User: The target is a nuclear transport factor 2 family protein from Nocardioides.

Target sequence: MTLSGDDRLALHDLVARYAALVDARDFTAVGELFTPDAVLRTPAPPSELAPVNRLSGRTSIITELQRLEGFKATFHGILGVVLDPAGSDADAATAEADAQARGTVAGVAHHVADTTDGPRDLVWHLRYRDRYQRNGGIWRFAERSITIATIETRALKRA

Starting minibinder sequence: GYTKEELDEMRKELFALLEEFYEKFPQMADEEVLESGDISPISPDDVLYAAYYNFNFYKTYKKLLDSQ

Predicted starting complex, target first:
Amino acid sequence: MTLSGDDRLALHDLVARYAALVDARDFTAVGELFTPDAVLRTPAPPSELAPVNRLSGRTSIITELQRLEGFKATFHGILGVVLDPAGSDADAATAEADAQARGTVAGVAHHVADTTDGPRDLVWHLRYRDRYQRNGGIWRFAERSITIATIETRALKRA
Amino acid sequence: GYTKEELDEMRKELFALLEEFYEKFPQMADEEVLESGDISPISPDDVLYAAYYNFNFYKTYKKLLDSQ
């Protein structure tokens, strides 16, 4: 099965909306990007860079992402998106899903906070492993697994 | 600004949040800081990670910075 051009555009938009809405602190809207029973898997930095936590359902996902309000600002960049159709249906699909797809997304997240040494930036280079479902013509995340590839901190001249 | 009593309450709140953070990440704990109650050695990286895991830590830390 191949993904249509319209499907690919919609999935690129979905991935970008996650980044933009998180940074805008519209966590209710972020939750709507996920299916009602979706799973988010997150790392536990600095010690656990693999996606060791599992959050199921929109409420739990929203609560997890709201941790980012601890920072003065965040900036999520998308470095690359690779989209593949669902394969042989090895993963179970709901009876309501129109289509499924998988994504491998490279990202970077900047997190700004004020410190005694001035503003600082906590930088994560991220790898996302996504499963998407289309229901009623609308693509959503069914699962997103987040791995931190690298962590860096740096001083900011101005924030 | 703040009275001495207000600053003391902010420091108590900050230290409780710091202890909660170091319970999750003992490899980042400075045992001397925890036992003394002196928050002066808290590194900027500690603030960044604590903000992620407990955003109230950052808010309390920020109030204390602004009061000094």

All structures and binding outcomes here are computed, not measured.

Do the binder substitutions p.Phe55Asp and p.Tyr58Trp reduce its hold on the target?

Expert: Yes, the predicted hold is reduced. Binder Phe55 originally rests against target Glu69 and Gly70, while binder Tyr58 meets target Gly70 and Ala113 and hydrogen-bonds to the Asp114 backbone. The variant has no reliable placement, so its contacts are unknown. The starting sequence remains the working design.

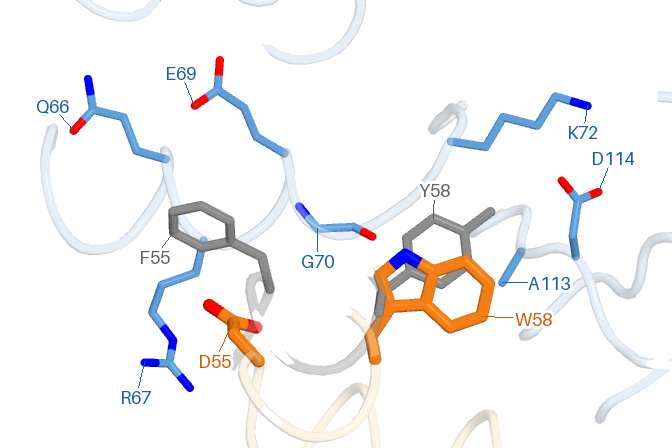
Substitutions p.Phe55Asp and p.Tyr58Trp near target Glu69, Gly70 and Asp114, with old side chains gray, new ones orange and target residues blue. The close-ups each come from a single predicted structure, whose polar contacts are dashed; the text goes by what most predictions agree on, which may be fewer bonds.

User: How would p.Phe25Arg with p.Leu48Pro change engagement with the target?

Expert: They weaken predicted engagement and leave the binding position uncertain. Binder Phe25 lies against target Pro45 and Pro46, and binder Leu48 against target Ala113, Leu122 and Thr153. Arginine may suit the proline rings poorly, or the new proline may distort the binder's third helix.

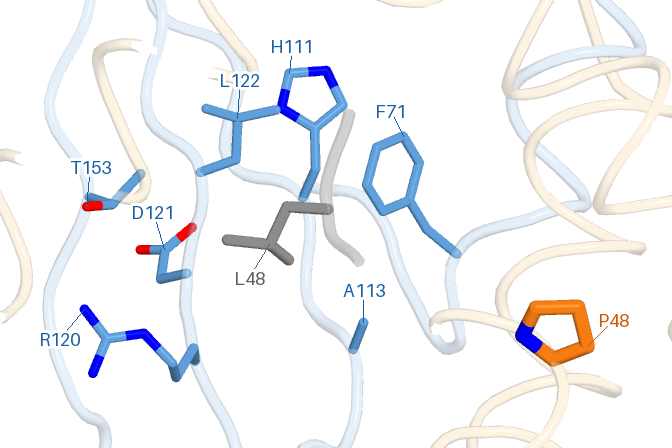
Substitution p.Leu48Pro, overlaid on the earlier pose, near target Ala113, Leu122 and Thr153.

User: Describe how the p.Tyr52Lys variant binds compared with the working design.

Expert: It is predicted to bind more weakly. Binder Tyr52, in the third helix, sits among target Pro45, Leu68, Phe71 and Trp124. No dependable arrangement emerges with lysine, probably because a flexible, charged chain is a poor replacement for a ring in this hydrophobic pocket.

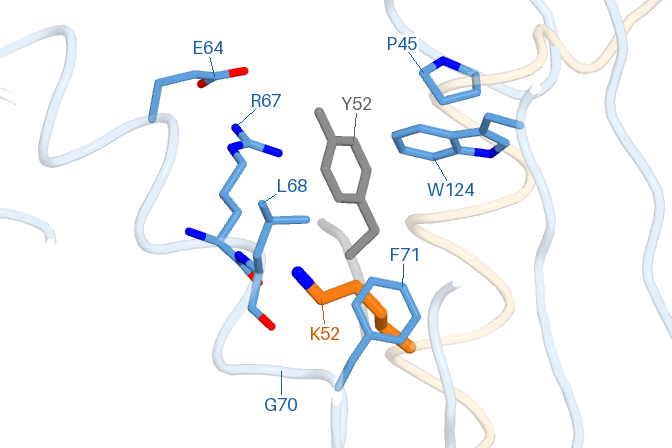
Substitution p.Tyr52Lys, overlaid on the earlier pose, near target Leu68, Phe71 and Trp124.

User: Would p.Phe25Met with p.Val47Arg make it bind any differently?

Expert: Yes, more weakly, by prediction. The variant removes the binder ring that covers target Pro45 and Pro46, and adds a long, charged chain where binder Val47 only grazes target Asp114 and Thr115. The resulting complex is too uncertain to show which matters.

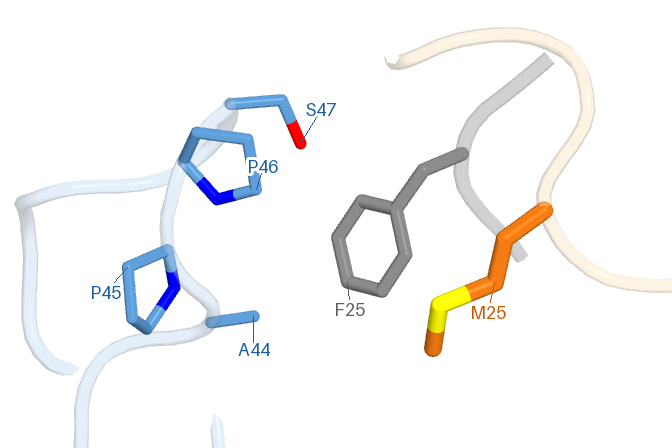
Substitution p.Phe25Met, overlaid on the earlier pose, near target Pro45 and Pro46.

User: If we introduce p.Glu19Asp, p.Ser43Asp and p.Tyr53Asn, should we expect improvement?

Expert: No, expect a decline. Binder Glu19 and Ser43 make no lasting target contact, whereas Tyr53 touches target Ala44 and Pro45 and hydrogen-bonds to the latter's backbone. Losing that tyrosine is a plausible cause, but it changes alongside the others, and the variant cannot be placed reliably.

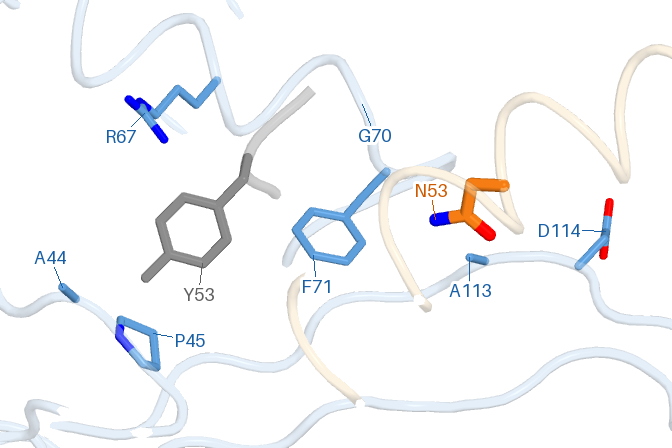
Substitution p.Tyr53Asn, overlaid on the earlier pose, near target Ala44 and Pro45.

User: Does p.Lys62Arg loosen the binder's hold?

Expert: Yes, the modelled hold is looser. Binder Lys62, in the fourth helix, leans on target Asp114. Arginine keeps the positive charge yet yields no trustworthy complex, which suggests that charge alone is not enough here.

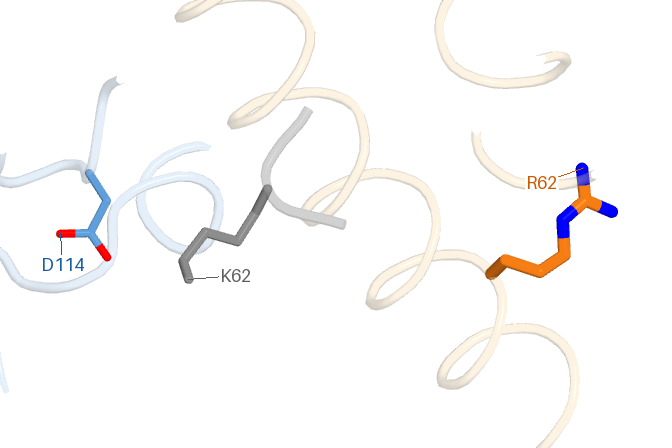
Substitution p.Lys62Arg, overlaid on the earlier pose, near target Asp114.

User: How would p.Tyr49Leu with p.Tyr61Thr affect engagement?

Expert: They weaken computed engagement. Binder Tyr49 contacts target Pro45, Pro46 and Leu122, while binder Tyr61 skims target Asp114 through Thr116. Both replacements have less reach, but with the variant's position unresolved, the contacts do not settle the cause.

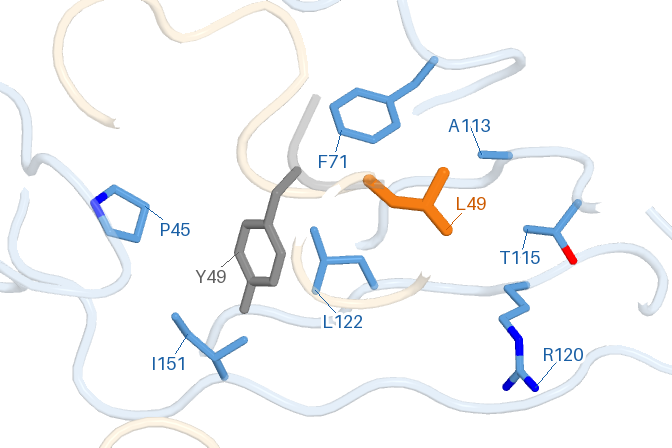
Substitution p.Tyr49Leu near target Pro45 and Leu122.

User: How does a variant with p.Phe25Asn, p.Gln27Glu and p.Pro41Val compare with the working design?

Expert: It is predicted to bind far more tightly and becomes the working design. All three sites lie in binder loops. Asn25 keeps phenylalanine's contact with target Pro46, gives up Pro45, and hydrogen-bonds to the backbone and side chain of Ser47. Binder Glu27 and Val41 have no steady partners, so the new amide is the likeliest contributor, though its effect is not isolated.

Elsewhere, binder Phe21, Leu48 and Tyr49 gain contact with target Pro46, Arg120 and Thr153, respectively. Binder Tyr49 leaves target Pro45, binder Ala51 leaves target Gly70, and binder Tyr53 loses its hydrogen bond to target Pro45.

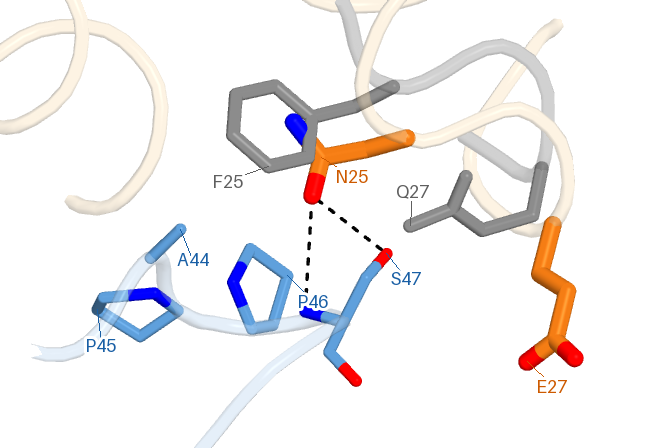
Substitutions p.Phe25Asn and p.Gln27Glu near target Pro45, Pro46 and Ser47.

User: Would p.Asp45Glu with p.Leu48Asp alter binding?

Expert: Yes, predicted binding is far weaker, with no credible bound arrangement. In the working design, binder Asp45 forms a salt bridge with target Arg120 and a hydrogen bond with Thr153. Binder Leu48 nestles among target Phe71, Ala113, Arg120, Leu122 and Thr153. Burying a carboxylate there is probably costly, and the longer glutamate may also fit poorly.

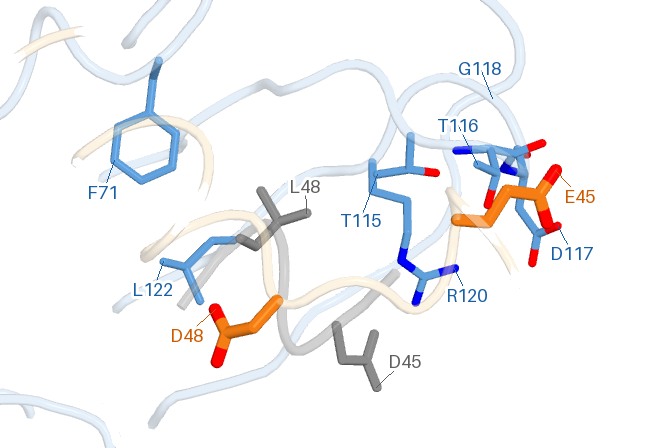
Substitutions p.Asp45Glu and p.Leu48Asp, overlaid on the earlier pose, near target Phe71, Arg120 and Leu122.

User: Should we expect a gain from p.Tyr52Phe, p.Tyr58Phe and p.Tyr61Leu?

Expert: No, expect a large decline. Binder Tyr52 fills the hydrophobic pocket, while Tyr58 and Tyr61 hydrogen-bond to the target backbone at Asp114 and Thr116, respectively. Each substitution removes a hydroxyl, so those polar anchors may be lost, although the variant's own contacts cannot be established.

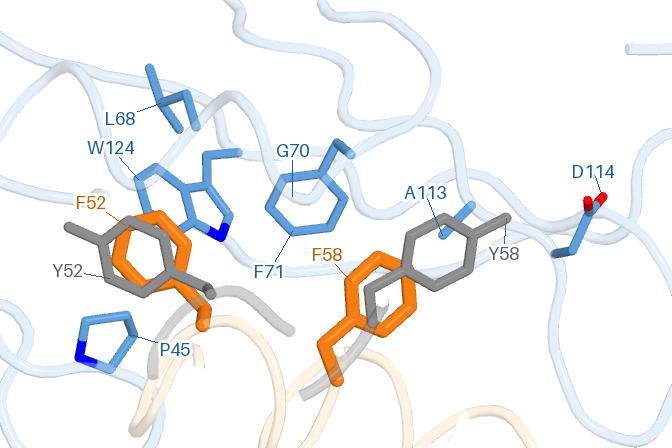
Substitutions p.Tyr52Phe and p.Tyr58Phe near target Phe71, Asp114 and Trp124.

User: Do p.Ser40His, p.Leu48Ile and p.Tyr61Asp reduce the hold?

Expert: Yes, the predicted hold drops sharply, and no clear placement remains. Binder Ser40 only brushes target Thr116. Isoleucine branches closer to the backbone than binder Leu48 and may fit its site poorly. Replacing binder Tyr61 removes a ring from target Thr115 and could bring a repelling charge near target Asp114.

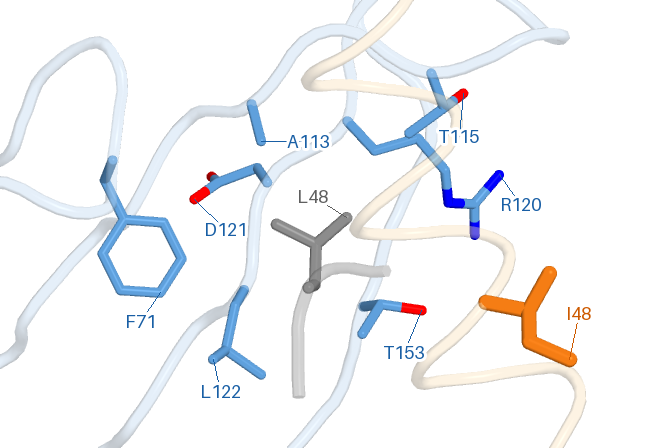
Substitution p.Leu48Ile, overlaid on the earlier pose, near target Phe71, Ala113 and Leu122.

User: What would p.Asn25Gln with p.Pro44Gln do to engagement?

Expert: They weaken modelled engagement. Binder Gln25 preserves the hydrogen bonds to target Ser47, and binder Gln44 meets target Thr115, Asp117 and Arg120 as proline does. The cost may be indirect: binder Asp45 loses its salt bridge to target Arg120, and binder Phe21 leaves target Pro46. Other contacts form, however, including binder Ile39 with target Thr116, so the explanation is incomplete.

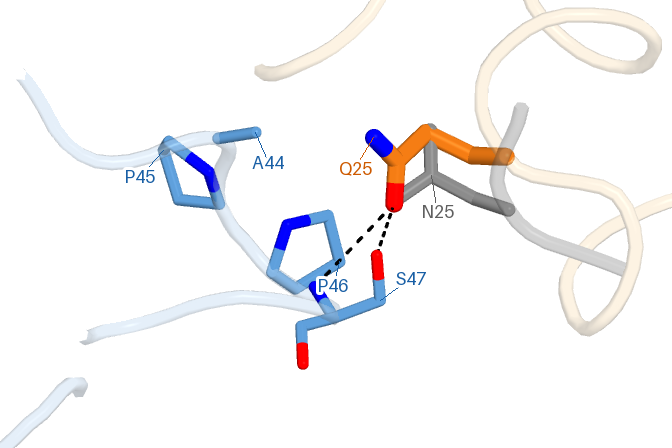
Substitution p.Asn25Gln near target Pro46 and Ser47.

User: Describe how p.Leu65His compares with the working design.

Expert: It is expected to bind more weakly. Binder Leu65, in the fourth helix, spans target Asp114, Thr115 and Thr116, whereas histidine reaches only Thr116. The flat, more polar ring seems to cover this stretch less well.

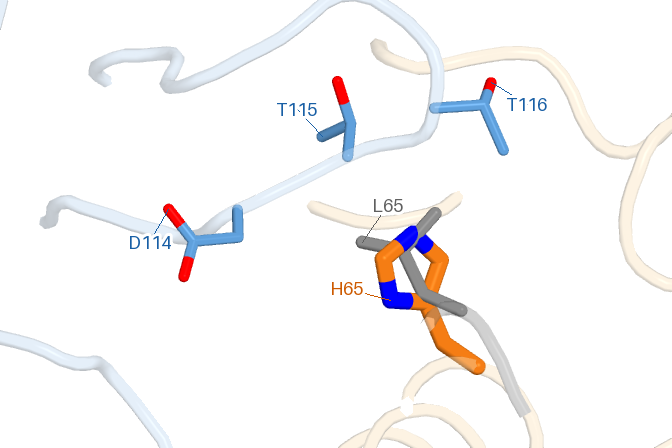
Substitution p.Leu65His near target Asp114, Thr115 and Thr116.

User: Would a variant with p.Asn25Thr and p.Leu48Asn bind differently?

Expert: Yes, far more weakly in the prediction, with no settled position. Threonine may be too short to reproduce the bonds from binder Asn25 to target Ser47. Replacing binder Leu48 also puts a polar amide by target Phe71 and Leu122. Either could contribute.

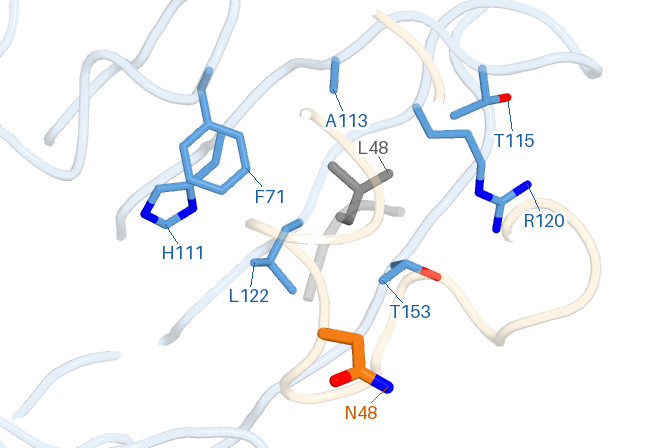
Substitution p.Leu48Asn, overlaid on the earlier pose, near target Phe71 and Leu122.

User: If we introduce p.Ile39Met, p.Lys62Gln and p.Leu65Tyr, should the binder improve?

Expert: No, expect a steep decline. Binder Lys62 forms a salt bridge with target Asp114, which neutral glutamine hardly reaches. Binder Tyr65 keeps target Thr115 and Thr116 but also loses Asp114, and binder Met39 loses a faint contact with target Thr116. A poorer grip around that aspartate is a reasonable inference.

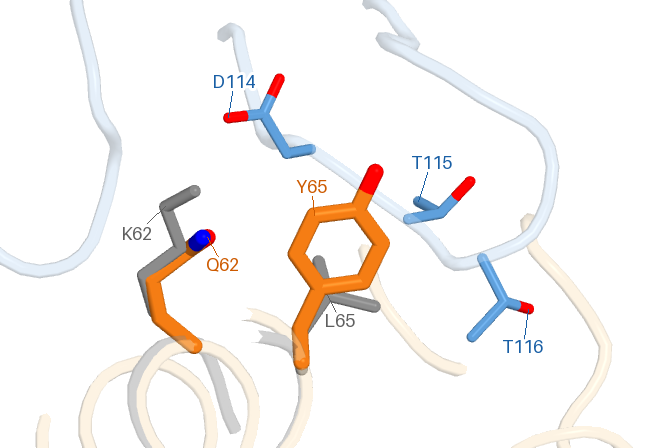
Substitutions p.Lys62Gln and p.Leu65Tyr near target Asp114, Thr115 and Thr116.

User: Does p.Tyr52Arg lessen the hold on the target?

Expert: Yes, the computed hold is reduced. Arginine retains tyrosine's contacts with target Leu68, Phe71 and Trp124 and the backbone hydrogen bond to Arg67, and it adds contact with Leu122 and a hydrogen bond to His111. But it loses target Pro45 and places positive charge near Arg67, while binder Leu48 leaves target Phe71. Repulsion and lost packing probably outweigh the gains.

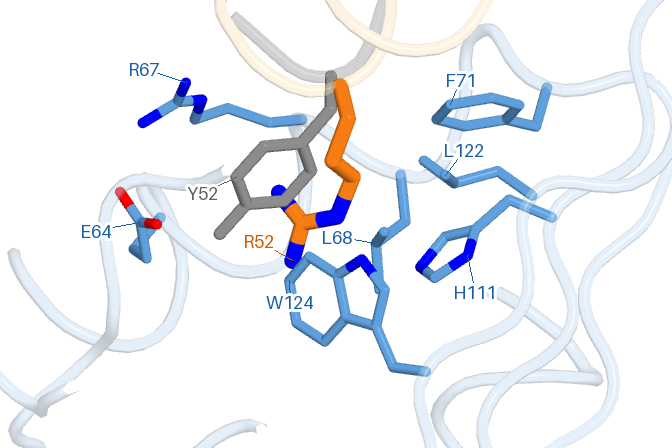
Substitution p.Tyr52Arg near target Arg67, Phe71, His111 and Trp124.

User: How would p.Phe55Pro change engagement?

Expert: It strengthens predicted engagement and joins the working design. Binder Phe55 by now only skims target Gln66, Arg67 and Gly70, whereas proline settles against Arg67. Its compact ring may fit more closely, and its restricted backbone may suit this early position in the fourth helix.

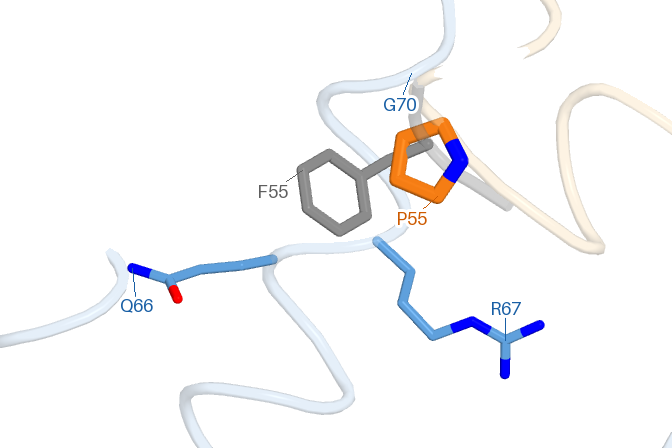
Substitution p.Phe55Pro near target Gln66, Arg67 and Gly70.

User: Describe binding with p.Tyr49Asn and p.Ala51Ser relative to the working design.

Expert: It is predicted to be tighter, and both substitutions carry forward. Binder Asn49 keeps target Pro46 but gives up Leu122, Ile151 and Thr153, while binder Ser51 touches target Phe71 as alanine does. Binder Glu27 and Ile39 gain packing against target Ser47 and Thr116, respectively, but binder Pro44 leaves target Thr115 and binder Asp45 loses its salt bridge. These mixed changes do not clearly explain the gain.

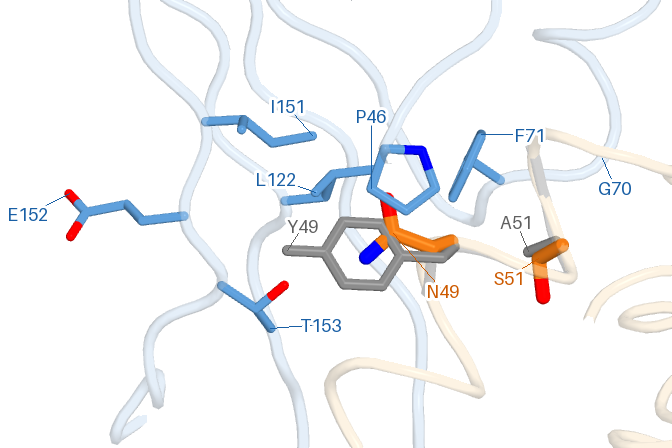
Substitutions p.Tyr49Asn and p.Ala51Ser near target Pro46, Phe71 and Leu122.

User: Would p.Phe21Ala with p.Tyr52His make any difference?

Expert: Yes, modelled binding is far weaker. Binder Ala21 loses phenylalanine's contact with target Pro46. Binder His52 keeps its backbone hydrogen bond and still meets target Pro45, Phe71 and Trp124, but no longer packs against Arg67 or Leu68. Binder Asn25 and Glu27 also lose their hydrogen bonds to target Ser47, suggesting that the smaller side chains loosen both the pocket and the loop contacts.

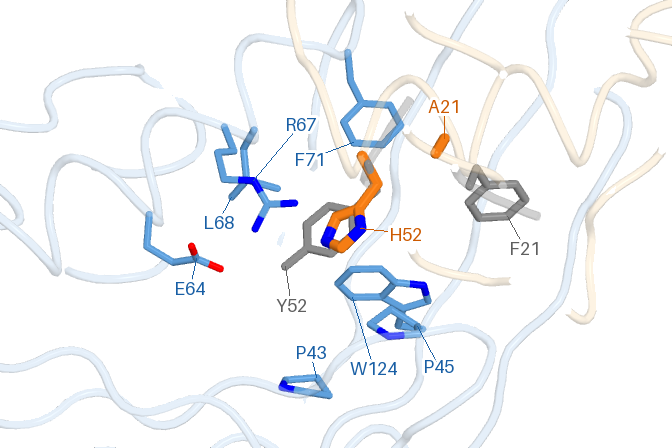
Substitutions p.Phe21Ala and p.Tyr52His near target Pro45, Leu68, Phe71 and Trp124.

User: Which design is best overall?

Expert: The design carrying p.Phe25Asn, p.Gln27Glu, p.Pro41Val, p.Tyr49Asn, p.Ala51Ser and p.Phe55Pro, which is predicted to bind far better than the start.

Its sequence: GYTKEELDEMRKELFALLEEFYEKNPEMADEEVLESGDISVISPDDVLNASYYNPNFYKTYKKLLDSQ

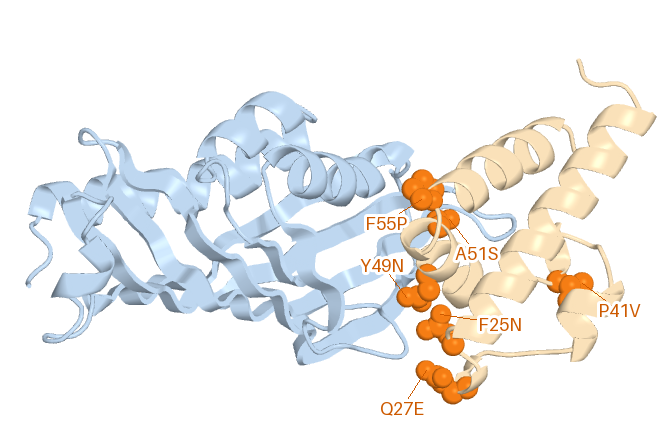
The final complex, with the target pale blue, the binder pale orange and side chains that differ from the start as orange spheres.

User: What does this target want from a binder?

Expert: The predictions favor a hydrophobic center flanked by polar anchors. At the center, binder Leu48 lies against target Phe71, Ala113 and Leu122, and binder Tyr52 supplies a large, neutral ring for target Pro45, Leu68, Phe71 and Trp124.

On one flank, they favor an amide at binder position 25 to hydrogen-bond with target Ser47, alongside binder Phe21 against target Pro46. On the other, target Asp114 through Thr116 takes hydrogen bonds from binder Tyr58 and Tyr61, a salt bridge from Lys62 and nonpolar cover from Leu65. Proline is favored at binder position 55, as are Asn49 and Ser51 together.

The predictions argue against positive charge at binder position 52, arginine at 62 and histidine at 65. Replacing binder Leu48, Tyr58 or Tyr61 also looks risky, though that evidence comes only from variants with several substitutions.